# Mutating a nanobody against a YCII-related protein

The target, a YCII-related domain-containing protein from Bacteroidota: MFIIELTYKVSLTEVDPFMAEHMAFLEKNYALGNFLASGRKVPRDGGLIFCQADSKAHIEALMQEDPFVYQDLADVRVIEFVASRAEAGLQGLLASS

The starting nanobody: QVKLEESGGGSVQAGGSLRLSCAASGHTSSILAMGWFRQVPGKEREGVARISVGLGATWYADSVRDRFTISQDNAKNTVYLQMNSLKLEDTAIYYCTLKDLSSPRLSEEDLVWGQGTQVTVSS

Modelled complex:
């Protein structure tokens, strides 16, 4: 399981024109079942995306479809973690191998 | 285990409509997304439409956008594909697919696949 961190390197005013296309990118990946949760950071200098993927390399390739990335508006950090505990309803996140 | 039961396929003239249904049964509490792929014999499978069960977010292939509509009935764990303005090139085997929380990969290989239903569009 992975956490994708986006950190803006431009002002929110420069981000806003790409917000609709970014939301379409998110909507696609939710519909495909790739994204589990997402939201803005506090303070709002970017966002987080929780996702499932095969590798960091796959996520980095996927993120090239996001206008925040291919328009060079944000830096991407990918954190891999292995879920070892989960509450009811999230047990499917647990690594079985 | 989750099982998929597809229905609604068949033959139709170009410009006509069909509605596909897919019901999920078994352990359904972890479903993230459901949708449809299609395959023309001798070609690779292609995604058609998908819906996020929790959020209702949708995705459509460009070739079917504005003609096909995916929807869900969460009480029945069922998705529907309304196919309007059908074209000859829409002729294919249509596969219902499901991704759940225990399937950690982005790859199509981690999807649950239905048996497929034939859609034939004739002139």
């Amino acid at each position: 399981m992975f956490i994708i961190e986006l950190t803006y390197k431009v002002s929110l005013t420069e981000v806003d024109p790409f917000m609709a296309e970014h939301m379409a990118f998110l909507e696609k990946n939710y519909a495909l079942g790739n994204f589990l949760a997402s939201g803005r950071k506090v303070p709002r200098d970017g966002g987080l995306i929780f996702c499932q993927a095969d590798s960091k390399a796959h996520i980095e390739a996927l993120m090239q479809e996001d206008p925040f990335v291919y328009q060079d508006l944000a830096d991407v950090r990918v954190i891999e973690f292995v879920a070892s505990r989960a509450e009811a309803g999230l047990q499917g996140l647990l690594a079985s191998s | 285990q989750v099982k998929l039961e597809e229905s609604g396929g068949g033959s139709v003239q170009a410009g006509g409509s069909l509605r596909l249904s897919c019901a999920a049964s078994g352990h359904t509490s972890s479903i993230l997304a459901m949708g449809w792929f299609r395959q023309v014999p001798g070609k690779e499978r292609e995604g058609v439409a998908r819906i996020s069960v929790g959020l209702g977010a949708t995705w459509y292939a460009d070739s079917v956008r504005d003609r096909f509509t995916i929807s869900q009935d969460n009480a029945k764990n069922t998705v529907y594909l309304q196919m309007n303005s059908l074209k000859l090139e829409d002729t294919a085997i249509y596969y219902c697919t499901l991704k759940d929380l225990s399937s950690p990969r982005l790859s199509e290989e981690d999807l649950v696949w239905g048996q497929g239903t034939q859609v034939t569009v004739s002139s």

The site combined helical target residues (E27, K28, Y30, A31, L32, H58, G92, L93) with strand residue L36 and loops around G33–N34, Q52–D54 and L90. The binder's CDR2 lay along the E27–L32 helix, while CDR3 reached toward Q52–D54 and L93.

Nothing was measured in the lab: every structure and outcome here is a computer prediction. Each step mutated the template, meaning the best binder so far. Numbering runs sequentially along each chain and follows no antibody scheme.

## Step 1: I51→Y, S107→H

The binder's I51 grazed target A31, and its S107 grazed target D54. The variant scored level with the template. Its pose shifted: H107 hydrogen-bonded to target E65, while Y51 found no steady partner.

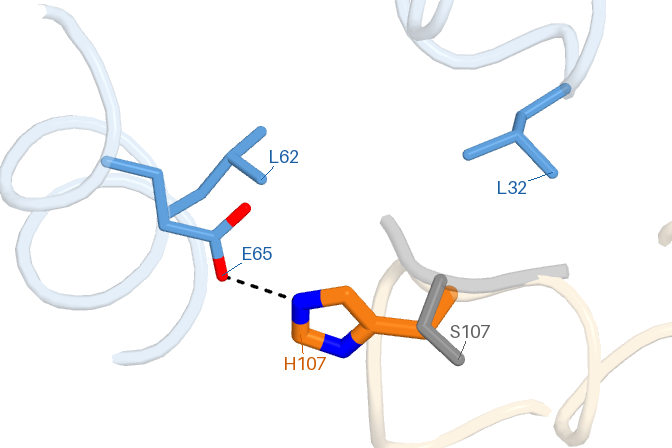
S107→H near target L32, L62 and E65, with the old binder overlaid on the new pose (old side chain gray, new orange, target blue). Each close-up shows one of several predicted models, with close polar atoms joined by dashes; the text goes by what most predictions agree on, which may be fewer bonds.

## Step 2: L55→K, D100→S

L55 in CDR2 rested on target Y30, and D100 in CDR3 skimmed target Q52. Predicted affinity decreased sharply, and the model could not place the variant reliably. A charge beside the aromatic ring may have been unwelcome, though D100→S could equally have been responsible.

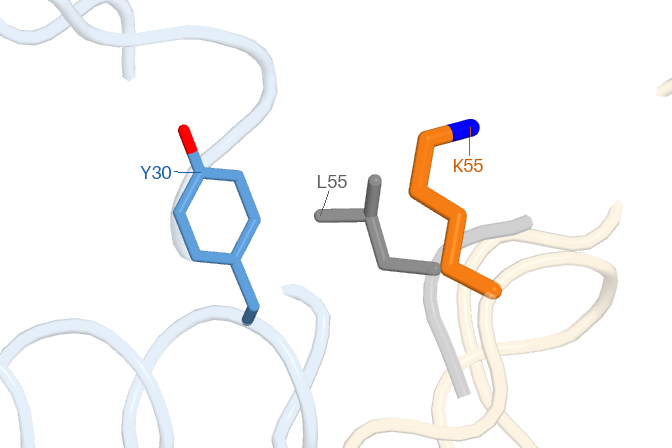
L55→K beside target Y30, overlaid on the template's pose.

## Step 3: T58→S, S103→T

The binder's T58 made a backbone hydrogen bond to target E27, and its S103 brushed target Q52. Predicted binding was essentially unchanged. T103 still brushed Q52, while S58 only grazed target A31, suggesting that the E27 bond was dispensable.

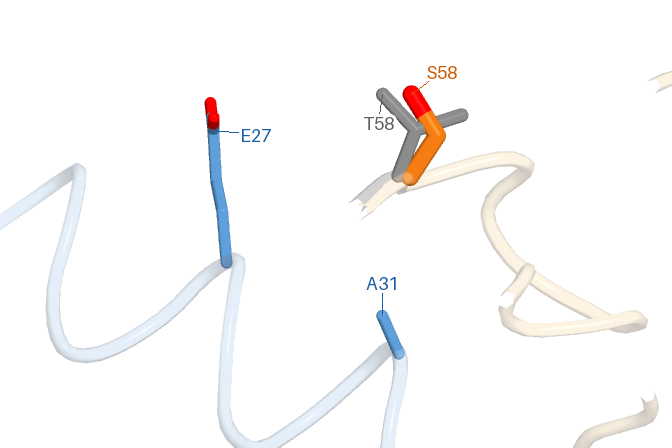
T58→S near target E27 and A31.

## Step 4: L32→R, A57→S, R105→I

The binder's L32, A57 and R105 lay against target L36, E27 and D54, respectively. This variant was predicted to bind more weakly. In an altered pose, I105 met target L32, N34 and H58, but R32 only skimmed target Q52 and S57 lost steady contact. Arginine was plausibly a poor replacement in a leucine–leucine contact.

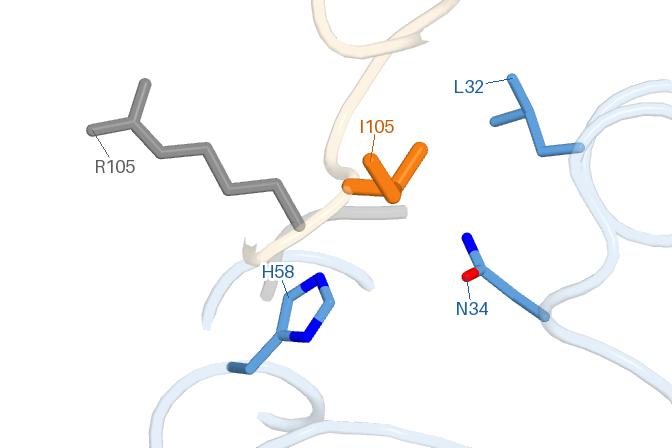
R105→I with target L32, N34 and H58, the old binder overlaid on the new pose.

## Step 5: S52→F, W59→Q

In CDR2, S52 sat against target Y30, and W59 covered target K28 and L32. The variant scored far below the template, with no dependable docking. Phenylalanine may have crowded the helix, or glutamine may have failed to replace tryptophan's broad nonpolar face.

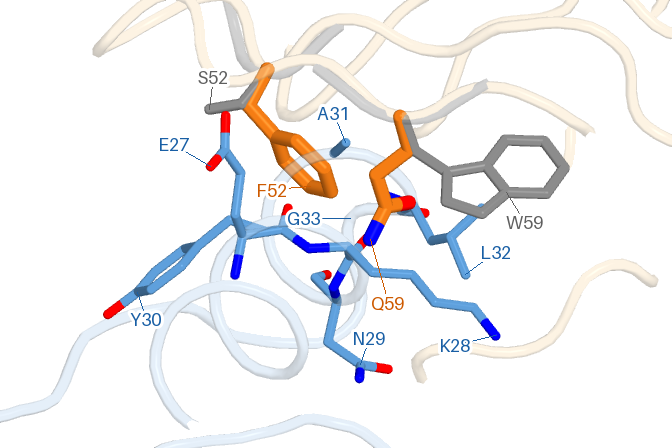
W59→Q and S52→F along target E27–G33, overlaid on the template's pose.

## Step 6: P104→H, L106→I, D110→Y

In CDR3, P104 shared a main-chain hydrogen bond with target A53, L106 touched target N34, A53 and H58, and D110 sat near the like charge of target D54. Predicted affinity increased, and all three mutations entered the template.

H104 hydrogen-bonded to the backbone of target G92 and L93 and leaned on target A95. I106 kept the N34 and A53 contacts and, along with the binder's S107, gained a hydrogen bond to D54, which Y110 only grazed. The new bonds and the relief of charge repulsion could both have helped.

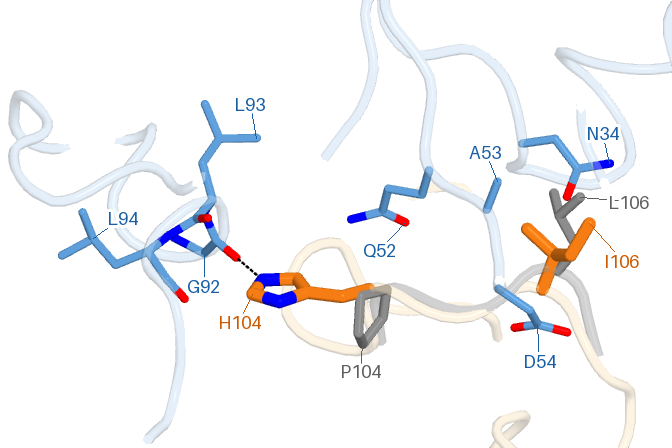
L106→I and P104→H among target N34, Q52–D54 and G92–L94.

## Step 7: L55→F, D100→F, R105→S

The binder's L55 touched target Y30, D100 skimmed target Q52, and R105 lay on target D54. By the model, the variant was much less likely to bind, and its placement was uncertain. Either new ring might have been too bulky, but the mutations could not be separated.

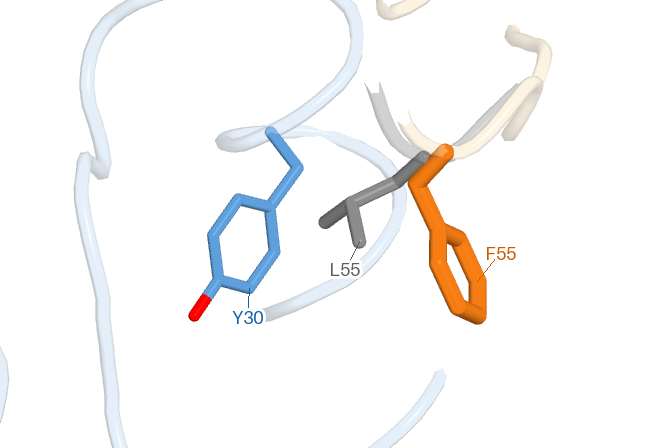
L55→F beside target Y30, overlaid on the template's pose.

## Step 8: L32→F, S52→N, T58→H

The binder's L32 contacted target G33 and L36, S52 met target Y30, and T58 bonded to target E27. Predicted binding was weaker. The nanobody repositioned, with N52 hydrogen-bonding to target G33 and Q52, while F32 and H58 made no lasting contact. The larger side chains may not have fitted the original arrangement.

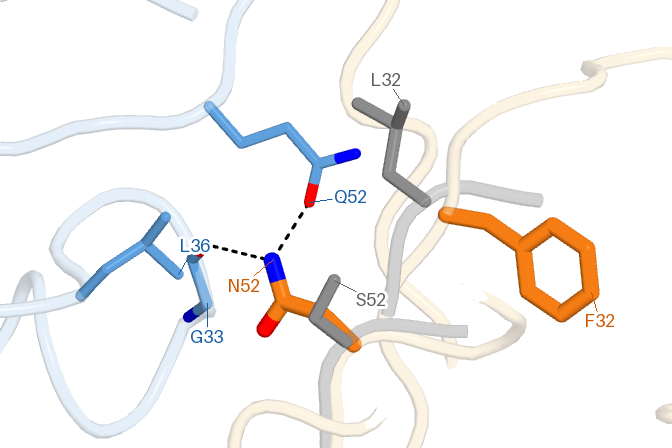
S52→N and L32→F near target G33, L36 and Q52, with the old binder overlaid on the new pose.

## Step 9: L32→I, S52→D

Here the binder's L32, on target G33 and L36, changed together with S52, on target Y30. Predicted affinity fell steeply, and no convincing complex emerged. Aspartate would have been costly to bury, and isoleucine's branching might have spoiled leucine's fit.

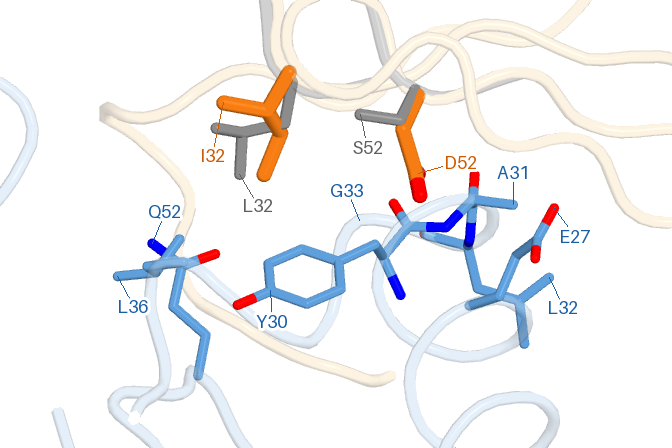
L32→I and S52→D near target Y30, G33 and L36, overlaid on the template's pose.

## Step 10: L101→V, H104→V, I106→R

The binder's L101 touched target L36, G92 and L93 and made a backbone hydrogen bond to target Q52. H104 bonded to target G92 and L93, and I106 lay on target N34 and A53. The variant scored below the template.

V101 lost L36 and the Q52 bond, V104 held only a main-chain bond to A53, and R106 kept just its backbone bond to target D54. The binder's R105 also came off D54. Thinner packing across CDR3 probably explained the decline.

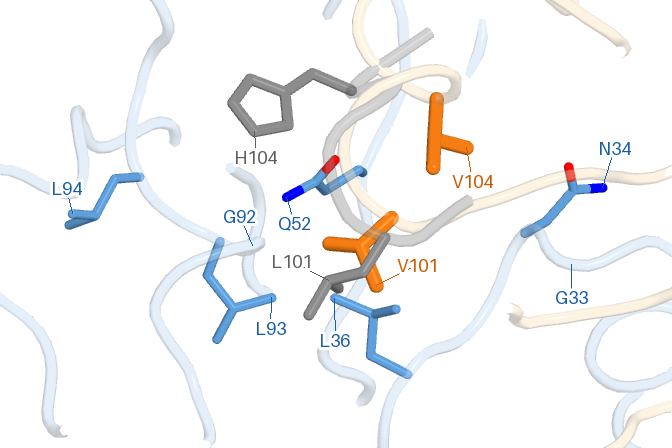
L101→V and H104→V near target L36, Q52, G92 and L93.

## Step 11: L101→Y, S103→T, R105→I

In the template, L101 bridged target L36 and L93, S103 brushed target Q52, and R105 rested on target D54. The model rated this variant less likely to bind.

T103 and I105 kept their predecessors' contacts, but Y101, like valine, lost L36 and the Q52 bond. The binder's I106 and S107 lost their bonds to D54, although H104 gained one. Since S103→T had been tolerated earlier, suspicion fell on the other two mutations.

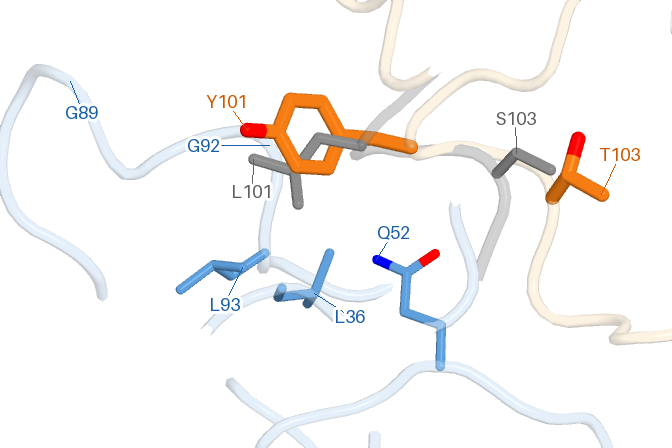
L101→Y and S103→T near target L36, Q52, G92 and L93.

## Step 12: R105→G, S107→G

Both binder residues engaged target D54, R105 by packing and S107 by hydrogen bonds. The variant was predicted to bind more tightly and became the template.

The glycines themselves made little contact, and I106 lost its D54 bond. However, the binder's L101 now reached target L90, H104 settled on target Q52, and Y110 lay against D54. Glycine's backbone freedom may have let these neighbors seat better.

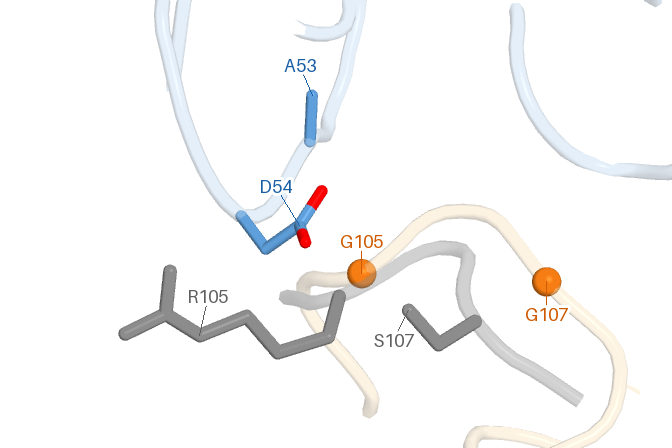
R105→G and S107→G beside target A53 and D54.

## Step 13: S52→R, L101→V, S102→D

The binder's S52 met target Y30, L101 nestled among target L36, L90, G92 and L93, and S102 touched G92. Predicted binding was far weaker, with no trustworthy pose. Every replacement tried for S52 had been larger, so crowding was a plausible cause, as was shortening L101 or charging position 102.

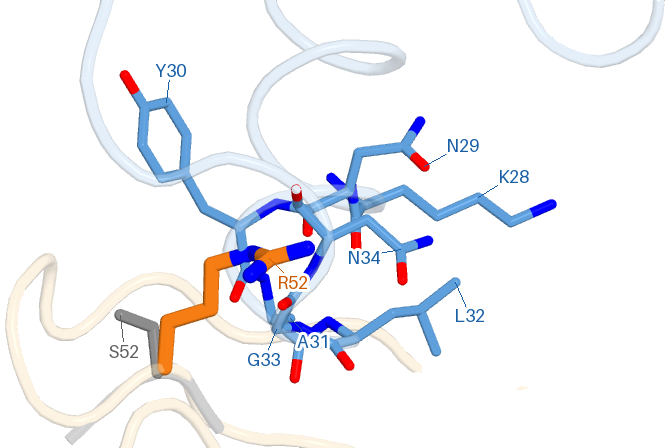
S52→R along target K28–N34, overlaid on the template's pose.

## Step 14: S30→G, H104→V

S30 in CDR1 had no steady partner, whereas H104 hydrogen-bonded to target Q52, A53 and G92 and touched target L93. Predicted affinity decreased.

G30 remained out of contact. V104 made only main-chain bonds, to target A53 and D54, and the binder's L101 lost target L90. Histidine's polar ring was probably what was missed, though an indirect effect of G30 was possible.

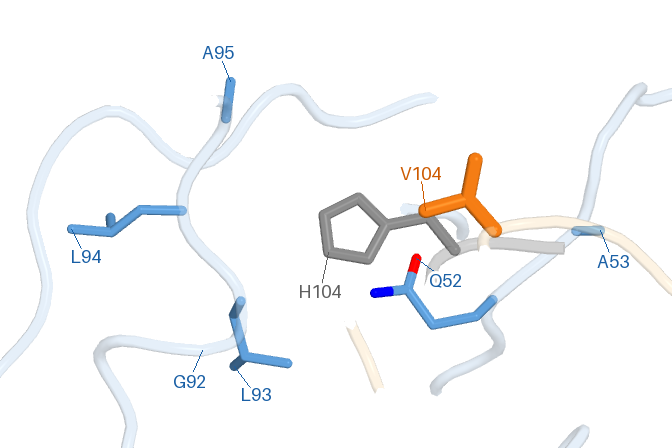
H104→V near target Q52, A53 and G92–A95.

## Step 15: I51→G, L55→E, W59→Y

In CDR2, I51 grazed target A31, L55 touched target Y30, and W59 lay on target K28. The variant was predicted to bind much more weakly and could not be docked with confidence. Glycine may have loosened CDR2, glutamate put a charge by Y30, and tyrosine offered less surface than tryptophan; any could have mattered.

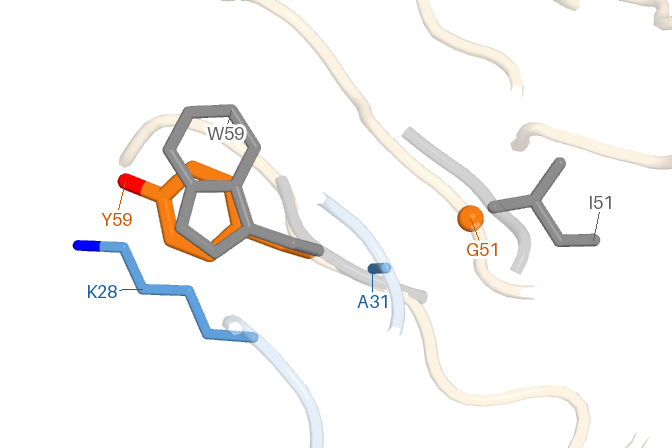
W59→Y and I51→G near target K28 and A31, overlaid on the template's pose.

## Step 16: I51→M, L55→A

Again the binder's I51, grazing target A31, changed along with L55, on target Y30. The variant scored about the same as the template, which was retained.

M51 and A55 preserved those contacts. The binder's A57 gained Y30 and A31, and its R50 hydrogen-bonded to the backbone of target L32. Leucine's full length seemed unnecessary, perhaps because neighbors compensated.

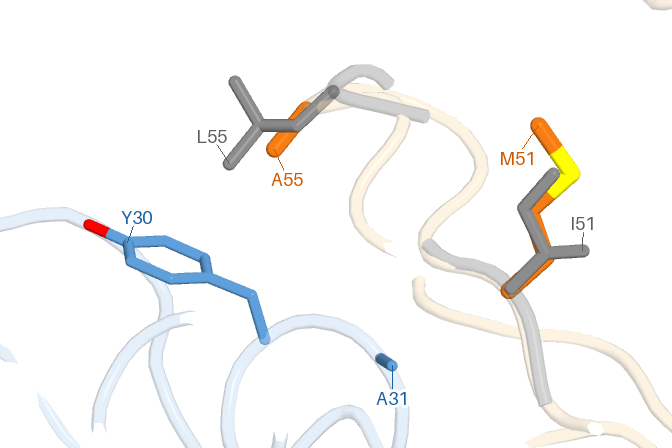
L55→A and I51→M beside target Y30 and A31.

## Step 17: S29→Y, T58→A, S102→N

The binder's S29 skimmed target G92, S102 rested on it, and T58 bonded to target E27. Predicted binding weakened greatly, leaving the pose unresolved. Larger side chains may have crowded G92, or position 58 may have needed the hydroxyl that serine had preserved.

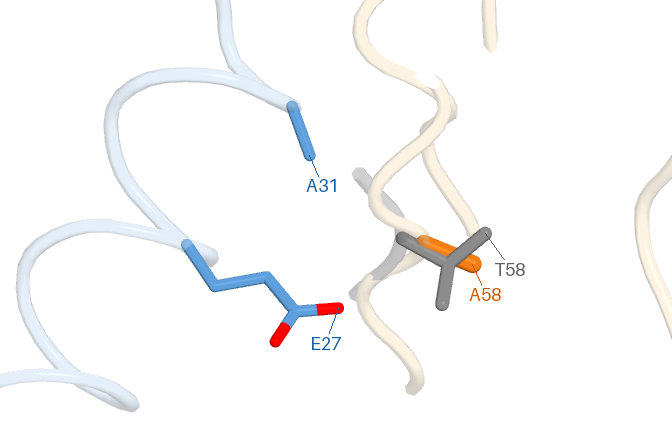
T58→A near target E27 and A31, overlaid on the template's pose.

## The final design and what the target favors

The best design came from step 12 and carried P104→H, R105→G, L106→I, S107→G and D110→Y. It scored far above the start, with a confidently modelled interface.

Its sequence: QVKLEESGGGSVQAGGSLRLSCAASGHTSSILAMGWFRQVPGKEREGVARISVGLGATWYADSVRDRFTISQDNAKNTVYLQMNSLKLEDTAIYYCTLKDLSSHGIGEEYLVWGQGTQVTVSS

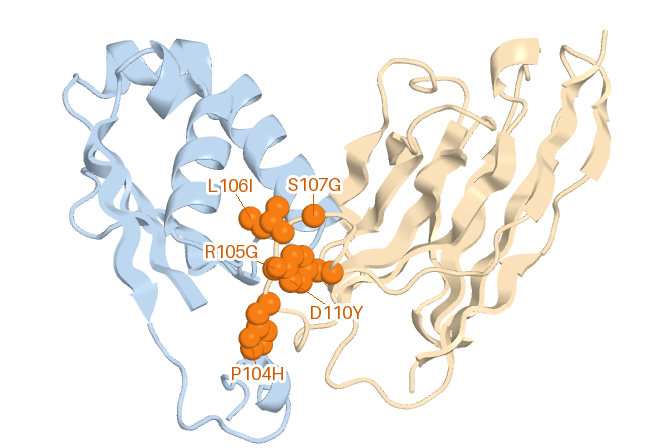
The final complex, with the target pale blue, the binder pale orange and side chains changed from the start as orange spheres.

Because mutations came in groups, each single-position preference was an inference. In CDR3, the predictions favored leucine at 101 to span target L36, L90 and L93, histidine at 104 to hydrogen-bond with target Q52 and G92, and an aliphatic residue at 106 against target N34, A53 and H58. They also favored glycines at 105 and 107, and tyrosine over aspartate at 110, beside target D54.

Elsewhere, the predictions favored keeping the binder's L32 on target L36 and W59 on target K28, with small S52 and leucine or alanine at 55 against target Y30. Position 58 accepted threonine or serine. Variants with larger residues at binder positions 52 or 102, a charge or ring at 55, or a replacement for D100 all scored lower, making these the changes to avoid.